Scientist: The target is 4a-hydroxytetrahydrobiopterin dehydratase from Vampirovibrio: MPGHPNTTQALSPAEIEAALQTLPHWQYHQNALQRVYVGANYLQALETLNAVARHAEAADHHPDLQLNWKTLVIRYWTHTLNGVSALDVALAHQVEALLSVPNADSGH

The starting minibinder is: SIKKYERIAEIWKITKEFFQKELKKSEKKLKNNSKKMSKKEKEKLKSLIKVLKLLHKYSKNQYKKSKKKLKKLKKKKKKKKKKKN

Folding the sequences together gives this model.
Amino acid sequence: MPGHPNTTQALSPAEIEAALQTLPHWQYHQNALQRVYVGANYLQALETLNAVARHAEAADHHPDLQLNWKTLVIRYWTHTLNGVSALDVALAHQVEALLSVPNADSGH
Amino acid sequence: SIKKYERIAEIWKITKEFFQKELKKSEKKLKNNSKKMSKKEKEKLKSLIKVLKLLHKYSKNQYKKSKKKLKKLKKKKKKKKKKKN
Repeated sequence: MPGHPNTTQALSPAEIEAALQTLPHWQYHQNALQRVYVGANYLQALETLNAVARHAEAADHHPDLQLNWKTLVIRYWTHTLNGVSALDVALAHQVEALLSVPNADSGH
Repeated sequence: SIKKYERIAEIWKITKEFFQKELKKSEKKLKNNSKKMSKKEKEKLKSLIKVLKLLHKYSKNQYKKSKKKLKKLKKKKKKKKKKKN
């Protein structure tokens, strides 16, 4: 039966692996979609973190974010489902588009 | 709030259109190139098409939900304005 529009479920491992074909820089790691992004420098990585955070506010769904030096780790999962959902995949795609935009003059 | 759900709806509109576009591209690739693909490549593309259908459907439903919520919020605001007279 087709799924009802009001139902959100955790994706199966097979569905996650298929989705990852569209997200070559992402992996399924410790029950989340994970992206490890190495910025050009500390401030550029911080600016990237802020762009992801602002997107998360607009989408009303927030990843785990960790910045160590110029390495940004982004993790999408759905706490209430204790797993990865279609929402997490969709937001990973939206975020990856942000990461693929060349940095126009982002200097001071 | 109305501005919050306008932003949520716009994000989901862009997302559903992205997945629809990727789905159409993948289906066309399968149709046009299947004889030149290895068995492994073909099965990977079929799996991708299946998940893109799911993602497109999910994104479309999220867009509909955000538009419905927005409509409700606008009705509430209109009712409050009538009662202030």

Colleague: Every structure and binding outcome we discuss is a computational prediction, not a measurement.

Scientist: The first trial makes the binder edit L52F. Is it predicted to enhance affinity, reduce it, or be neutral?

Colleague: To reduce it greatly. Leu52, in the binder's second helix, only grazes target Thr22, whereas phenylalanine rests against it. That added contact doesn't explain the loss. The starting design remains the parent sequence, the best so far and the basis for further edits.

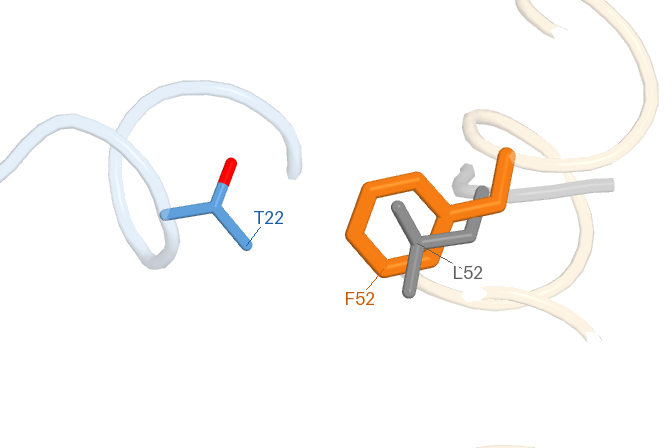
L52F beside target Thr22, with the old side chain gray, the new one orange and the target's residues blue. In every panel, a dashed line is a polar contact in that particular model; the text goes by what most predictions agree on, which may be fewer bonds.

Scientist: Does F19W reduce the predicted affinity?

Colleague: Yes, it does. Phe19, in the binder's first helix, lies against target Ala90 and His93. Tryptophan keeps His93 but trades Ala90 for target Thr22 and Val89. Its larger ring may fit less well over the small alanine, despite reaching farther.

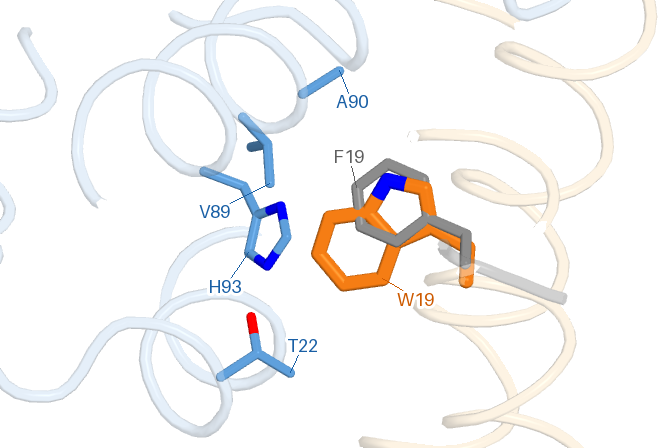
F19W with target Thr22, Val89, Ala90 and His93.

Scientist: Does F19L leave predicted binding unchanged?

Colleague: No, it falls steeply. Leucine loses target Ala90 and His93 and finds no lasting replacement. Since tryptophan costs less, I infer that this position favors an aromatic ring that reaches the histidine, and that being hydrophobic is not enough.

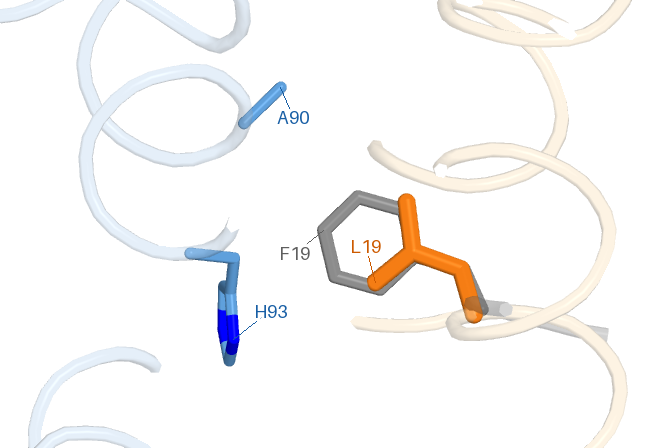
F19L with target Ala90 and His93.

Scientist: With I8L, L55Y, N61R and Q62W, is the design expected to bind worse than the parent sequence?

Colleague: Yes, far worse. In the parent sequence, Leu55 sits on target Ala86 and Val89, Ile8 brushes target Ala58, and Asn61 and Gln62 make no stable contact. The variant cannot be placed reliably, so its contacts are unknown. Tyrosine may crowd the small hydrophobic patch, but no edit is isolated here.

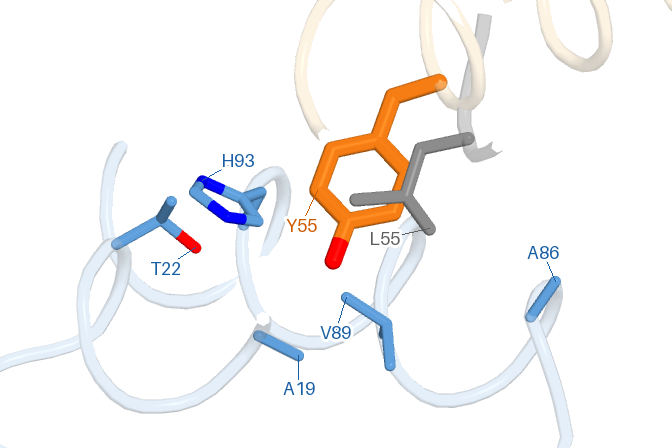
L55Y with target Ala19, Thr22, Ala86, Val89 and His93.

Scientist: Would K44Y make a stronger or a weaker candidate?

Colleague: Weaker, the prediction suggests. Lys44, in the binder's second helix, leans on target Gln21 and shares a backbone hydrogen bond with it. Tyrosine only skims target Glu17 and Ala18, and binder Val51 loses target Ala18 too. The ring may disturb how this stretch of helix sits without supplying a firm contact in return.

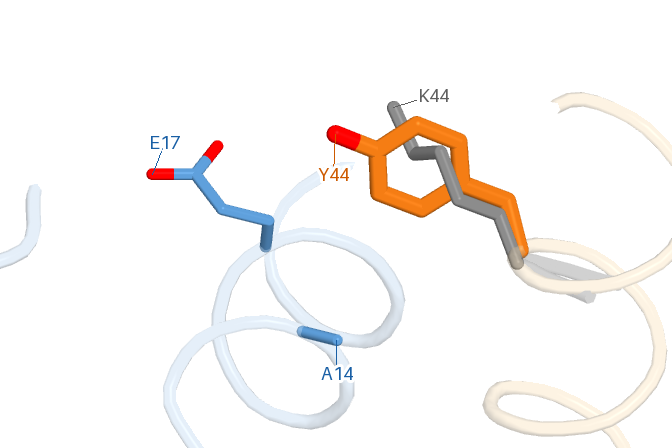
K44Y near target Ala14 and Glu17, with the old binder laid onto the new pose.

Scientist: How would you classify the predicted effect of L48K, V51D, L55A and Y58F together?

Colleague: Strongly affinity-reducing. In the parent sequence, Leu48 meets target Gln21, Val51 covers target Ala18 and Ala19, and Leu55 and Tyr58 between them cover target Ala86, Leu87 and Val89. No dependable arrangement emerges for the variant. Putting a charge against alanines while shrinking a hydrophobic side chain could plausibly undo that face.

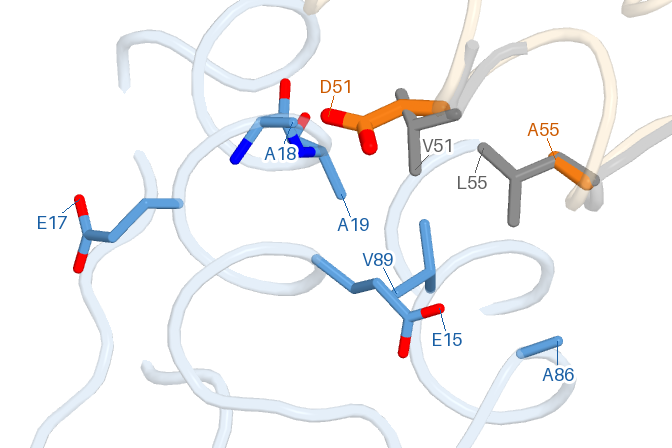
V51D and L55A near target Ala18, Ala19, Ala86 and Val89, with the variant laid onto the earlier pose.

Scientist: Do K44A, V51M, L52Q and Y58K lower the computed affinity?

Colleague: Yes, sharply. These second-helix edits replace the residues facing target Gln21, Ala18, Ala19, Thr22, Ala86 and Leu87, and where the variant sits is uncertain. Glutamine and lysine make the face more polar, which may matter, but their effects can't be separated from the others.

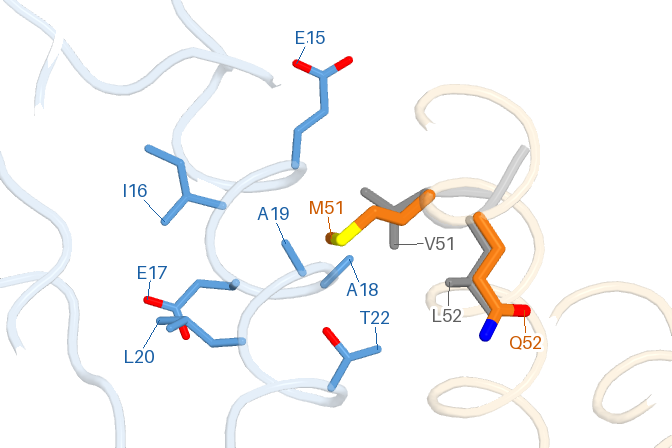
V51M and L52Q near target Ala18, Ala19 and Thr22, with the variant laid onto the earlier pose.

Scientist: Is modelled binding the same after I8F, F19Q, L48Q and V51Y?

Colleague: No, it drops a long way, and the new contacts can't be read with confidence. F19Q removes the ring from target Ala90 and His93, as the costly F19L does. V51Y also puts a bulky ring where valine fits against target Ala18 and Ala19. Either could contribute, as could the other edits.

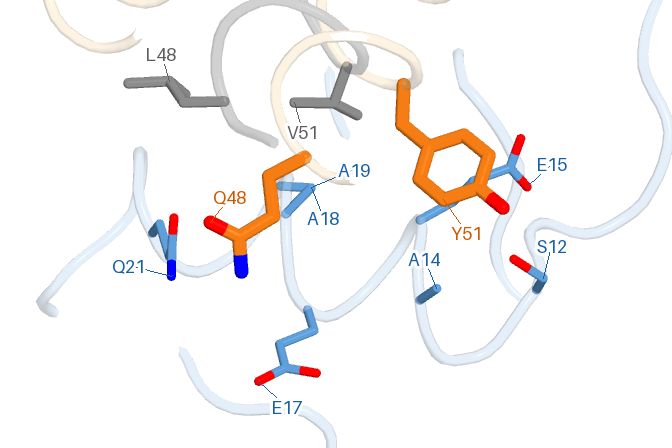
V51Y and L48Q with target residues including Glu15, Ala18, Ala19 and Gln21.

Scientist: Do K44E, V51I, L54N and Y58H give a worse predicted binder than the parent sequence?

Colleague: Yes, much worse, with no clear placement on the target. Binder Leu54 originally lies at the edge of target Leu11 and Glu15, and Tyr58 rests on target Ala86 and Leu87. Asparagine and histidine offer less hydrophobic surface, one possible cause among these edits.

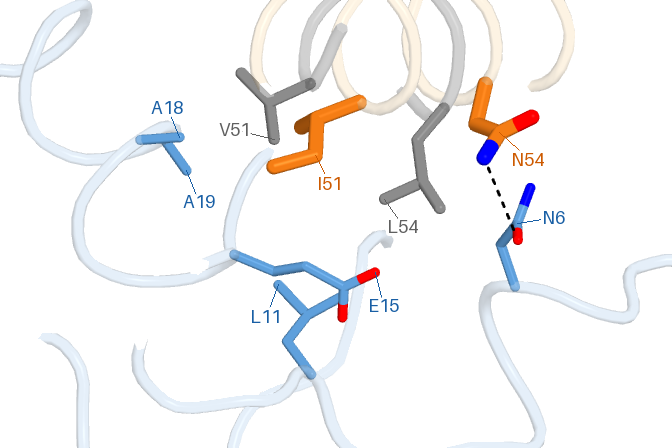
V51I and L54N with target Asn6, Leu11, Glu15, Ala18 and Ala19.

Scientist: Is a variant with K44E, S47Q, L52M and L55F a stronger or a weaker candidate?

Colleague: Far weaker, by the prediction. Binder Ser47 and Leu52 originally make only glancing contact, while Lys44 meets target Gln21 and Leu55 meets target Ala86 and Val89. Phenylalanine might be too large at position 55, but the variant's position is too uncertain to tell.

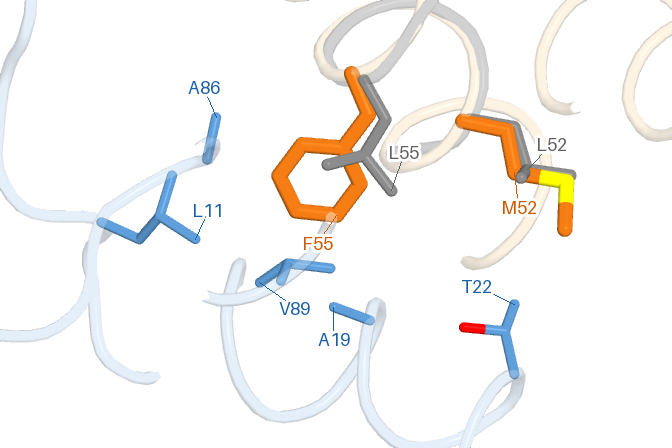
L55F and L52M near target Thr22, Ala86 and Val89, with the variant laid onto the earlier pose.

Scientist: Is L52D alone expected to be affinity-enhancing, affinity-reducing or neutral?

Colleague: Affinity-reducing, by a wide margin, and no convincing complex forms in the model. Binder Leu52's faint contact with target Thr22 hardly accounts for that. Since both phenylalanine and aspartate cost so much, leucine's shape and hydrophobicity may help hold the binder's own helices together.

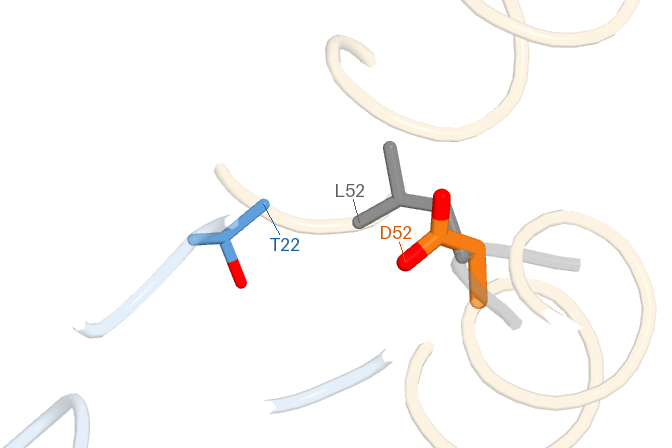
L52D beside target Thr22.

Scientist: Do F18Q, L54F, L55V and N61D reduce predicted affinity?

Colleague: Yes, heavily, so the parent sequence is still the starting design. F18Q removes another binder ring from target His93, and L55V shortens the side chain reaching target Ala86 and Val89. Both could loosen the packing, though there is no trustworthy placement to confirm it.

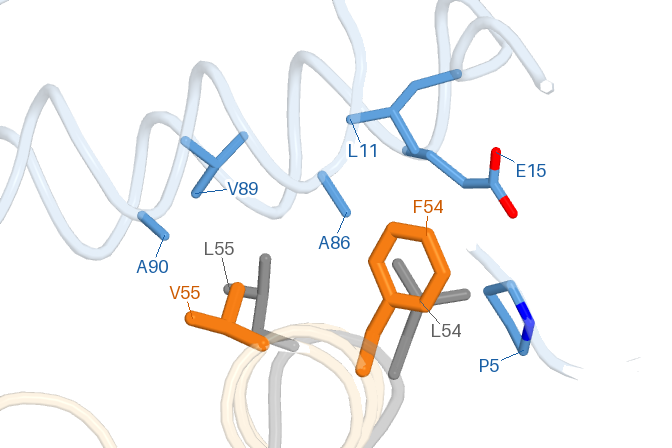
L55V and L54F with target Pro5, Leu11, Glu15, Ala86, Val89 and Ala90.

Scientist: Does I11A leave computed binding unchanged?

Colleague: No, it rises greatly. Ile11, in the binder's first helix, touches target Gln94, and alanine still does. The gains come elsewhere: binder Ile8 settles against target Ala59, and binder Leu54 against target Leu11. The smaller side chain may let both helices seat better, and alanine also favors helix formation. This variant becomes the parent sequence.

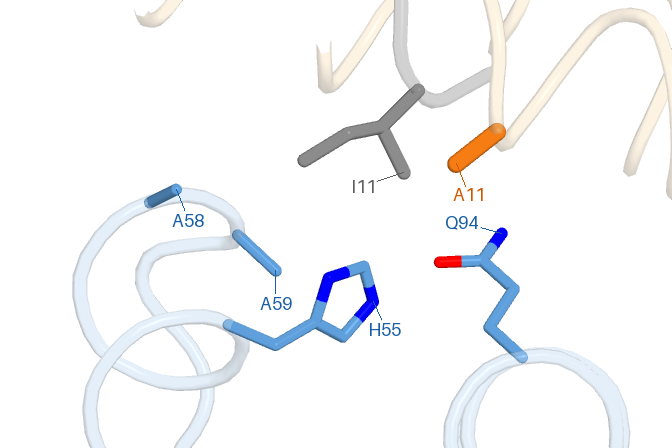
I11A with target His55, Ala58, Ala59 and Gln94.

Scientist: After I8L, F19L, L48F and Y58I, is predicted binding worse than for that new parent sequence?

Colleague: Yes, far worse. Binder Leu8 keeps target Ala58 and Ala59, Phe48 adds target Ala18 and Thr22, and Ile58 adds target Pro5 and Thr7. But Leu19 again loses target Ala90 and His93, while binder Thr15 and Leu54 come away from target Ala90 and Leu11, respectively. F19L is the likely culprit, given its effect alone, and these edits are dropped.

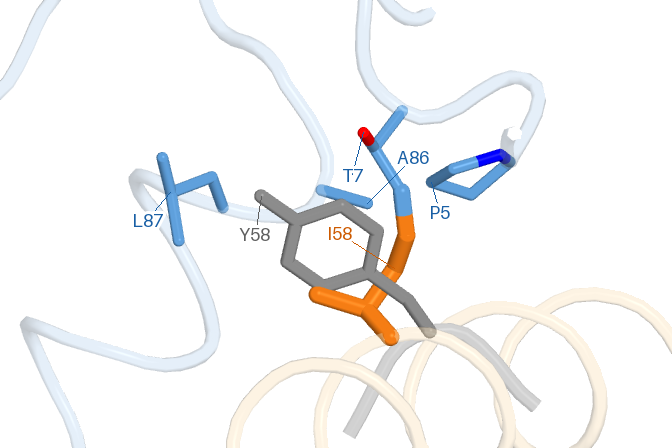
Y58I with target Pro5, Thr7, Ala86 and Leu87.

Scientist: Would F19E, S47W, V51M and L54I strengthen or weaken the candidate?

Colleague: They are predicted to weaken it greatly, so the parent sequence stays. Binder Glu19 hydrogen-bonds to target His93 but leaves Ala90, and Trp47 hydrogen-bonds to target Glu15. Met51 trades target Glu15 and Ala18 for Val89, and Ile54 meets target Pro5 instead of Leu11. The binder shifts, pulling its Lys4, Ile8 and Ala11 off target Ala58, Ala59 and Gln94. The new polar bonds, including a salt bridge from binder Lys44 to target Glu17, apparently don't repay the lost fit.

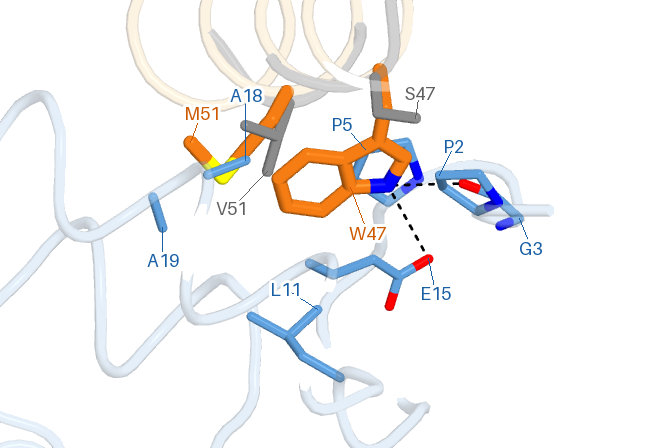
V51M and S47W near target Glu15, Ala18 and Ala19, with the old binder laid onto the new pose.

Scientist: How do the predictions classify S47I, L54I, K57Q and Y58V?

Colleague: As affinity-enhancing, so all are carried forward. Where binder Ser47 only brushes target Ala18, isoleucine lies against target Ala14 and Glu15. Val58 keeps target Ala86 and Leu87 and adds Thr7 in a target loop. Ile54 gives up target Leu11 for faint contacts, and position 57 still has no lasting partner.

Elsewhere, binder Lys50 forms a salt bridge with target Glu15, Trp12 reaches target Gln94, and Leu48 moves onto target Ala18. These gains seem to outweigh the packing lost at target Gln21 and between binder Thr15 and target Ala90, though no single edit can take the credit.

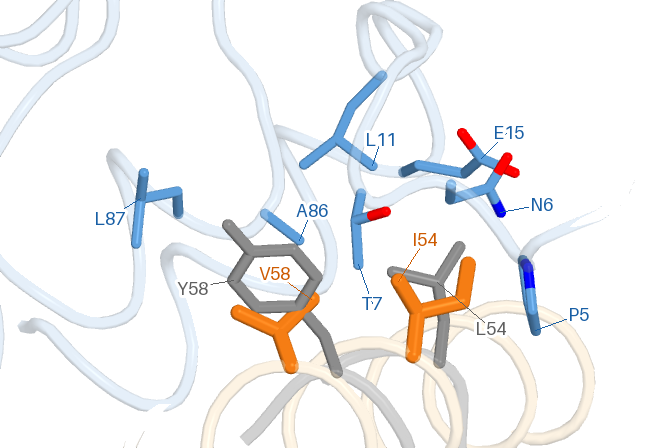
Y58V and L54I with target residues including Pro5, Thr7, Leu11, Ala86 and Leu87.

Scientist: Which design is best overall?

Colleague: The one carrying I11A, S47I, L54I, K57Q and Y58V. It is predicted to bind far better than the start, with a confidently modelled interface. Its sequence is: SIKKYERIAEAWKITKEFFQKELKKSEKKLKNNSKKMSKKEKEKLKILIKVLKILHQVSKNQYKKSKKKLKKLKKKKKKKKKKKN

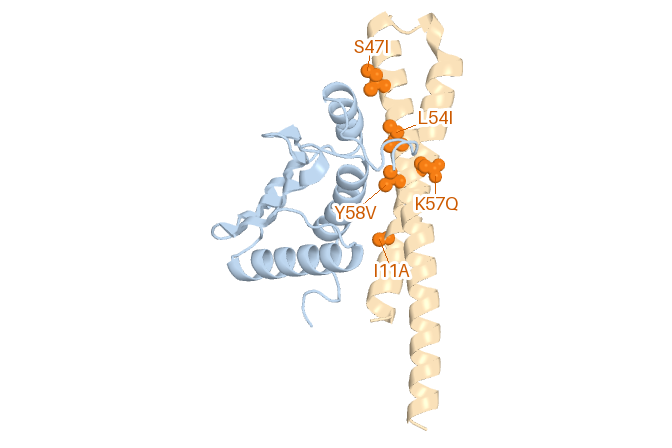
The final complex, with the target pale blue, the binder pale orange and side chains that differ from the start as orange spheres.

Scientist: So what does this target want from a binder?

Colleague: The predictions favor two helices laying a closely fitted, mostly hydrophobic face on the target's alanine-rich helices. On the binder's first helix, that means Phe18 and Phe19 against target His93, with Phe19 also on Ala90, and Trp12 across target Leu87, Ala90, Leu91 and Gln94. A small Ala11 and a hydrogen-bonding Thr15 meet target Gln94, while Ile8 covers target Ala58 and Ala59.

On the second helix, they favor aliphatic side chains. Ile47, Leu48 and Val51 cover target Ala14, Glu15, Ala18 and Ala19, and Leu55 and Val58 cover target Ala86, Leu87 and Val89. Lys50 supplies a positive charge for target Glu15.

Single edits give the firmest evidence, supporting binder Ala11, Phe19 and Leu52 and arguing against tyrosine at 44. Combined edits suggest, less certainly, avoiding charge or extra bulk at 51 and changes of size at 55. The predictions also discourage trading this fit for added contacts, or treating a residue as free to change because it scarcely meets the target.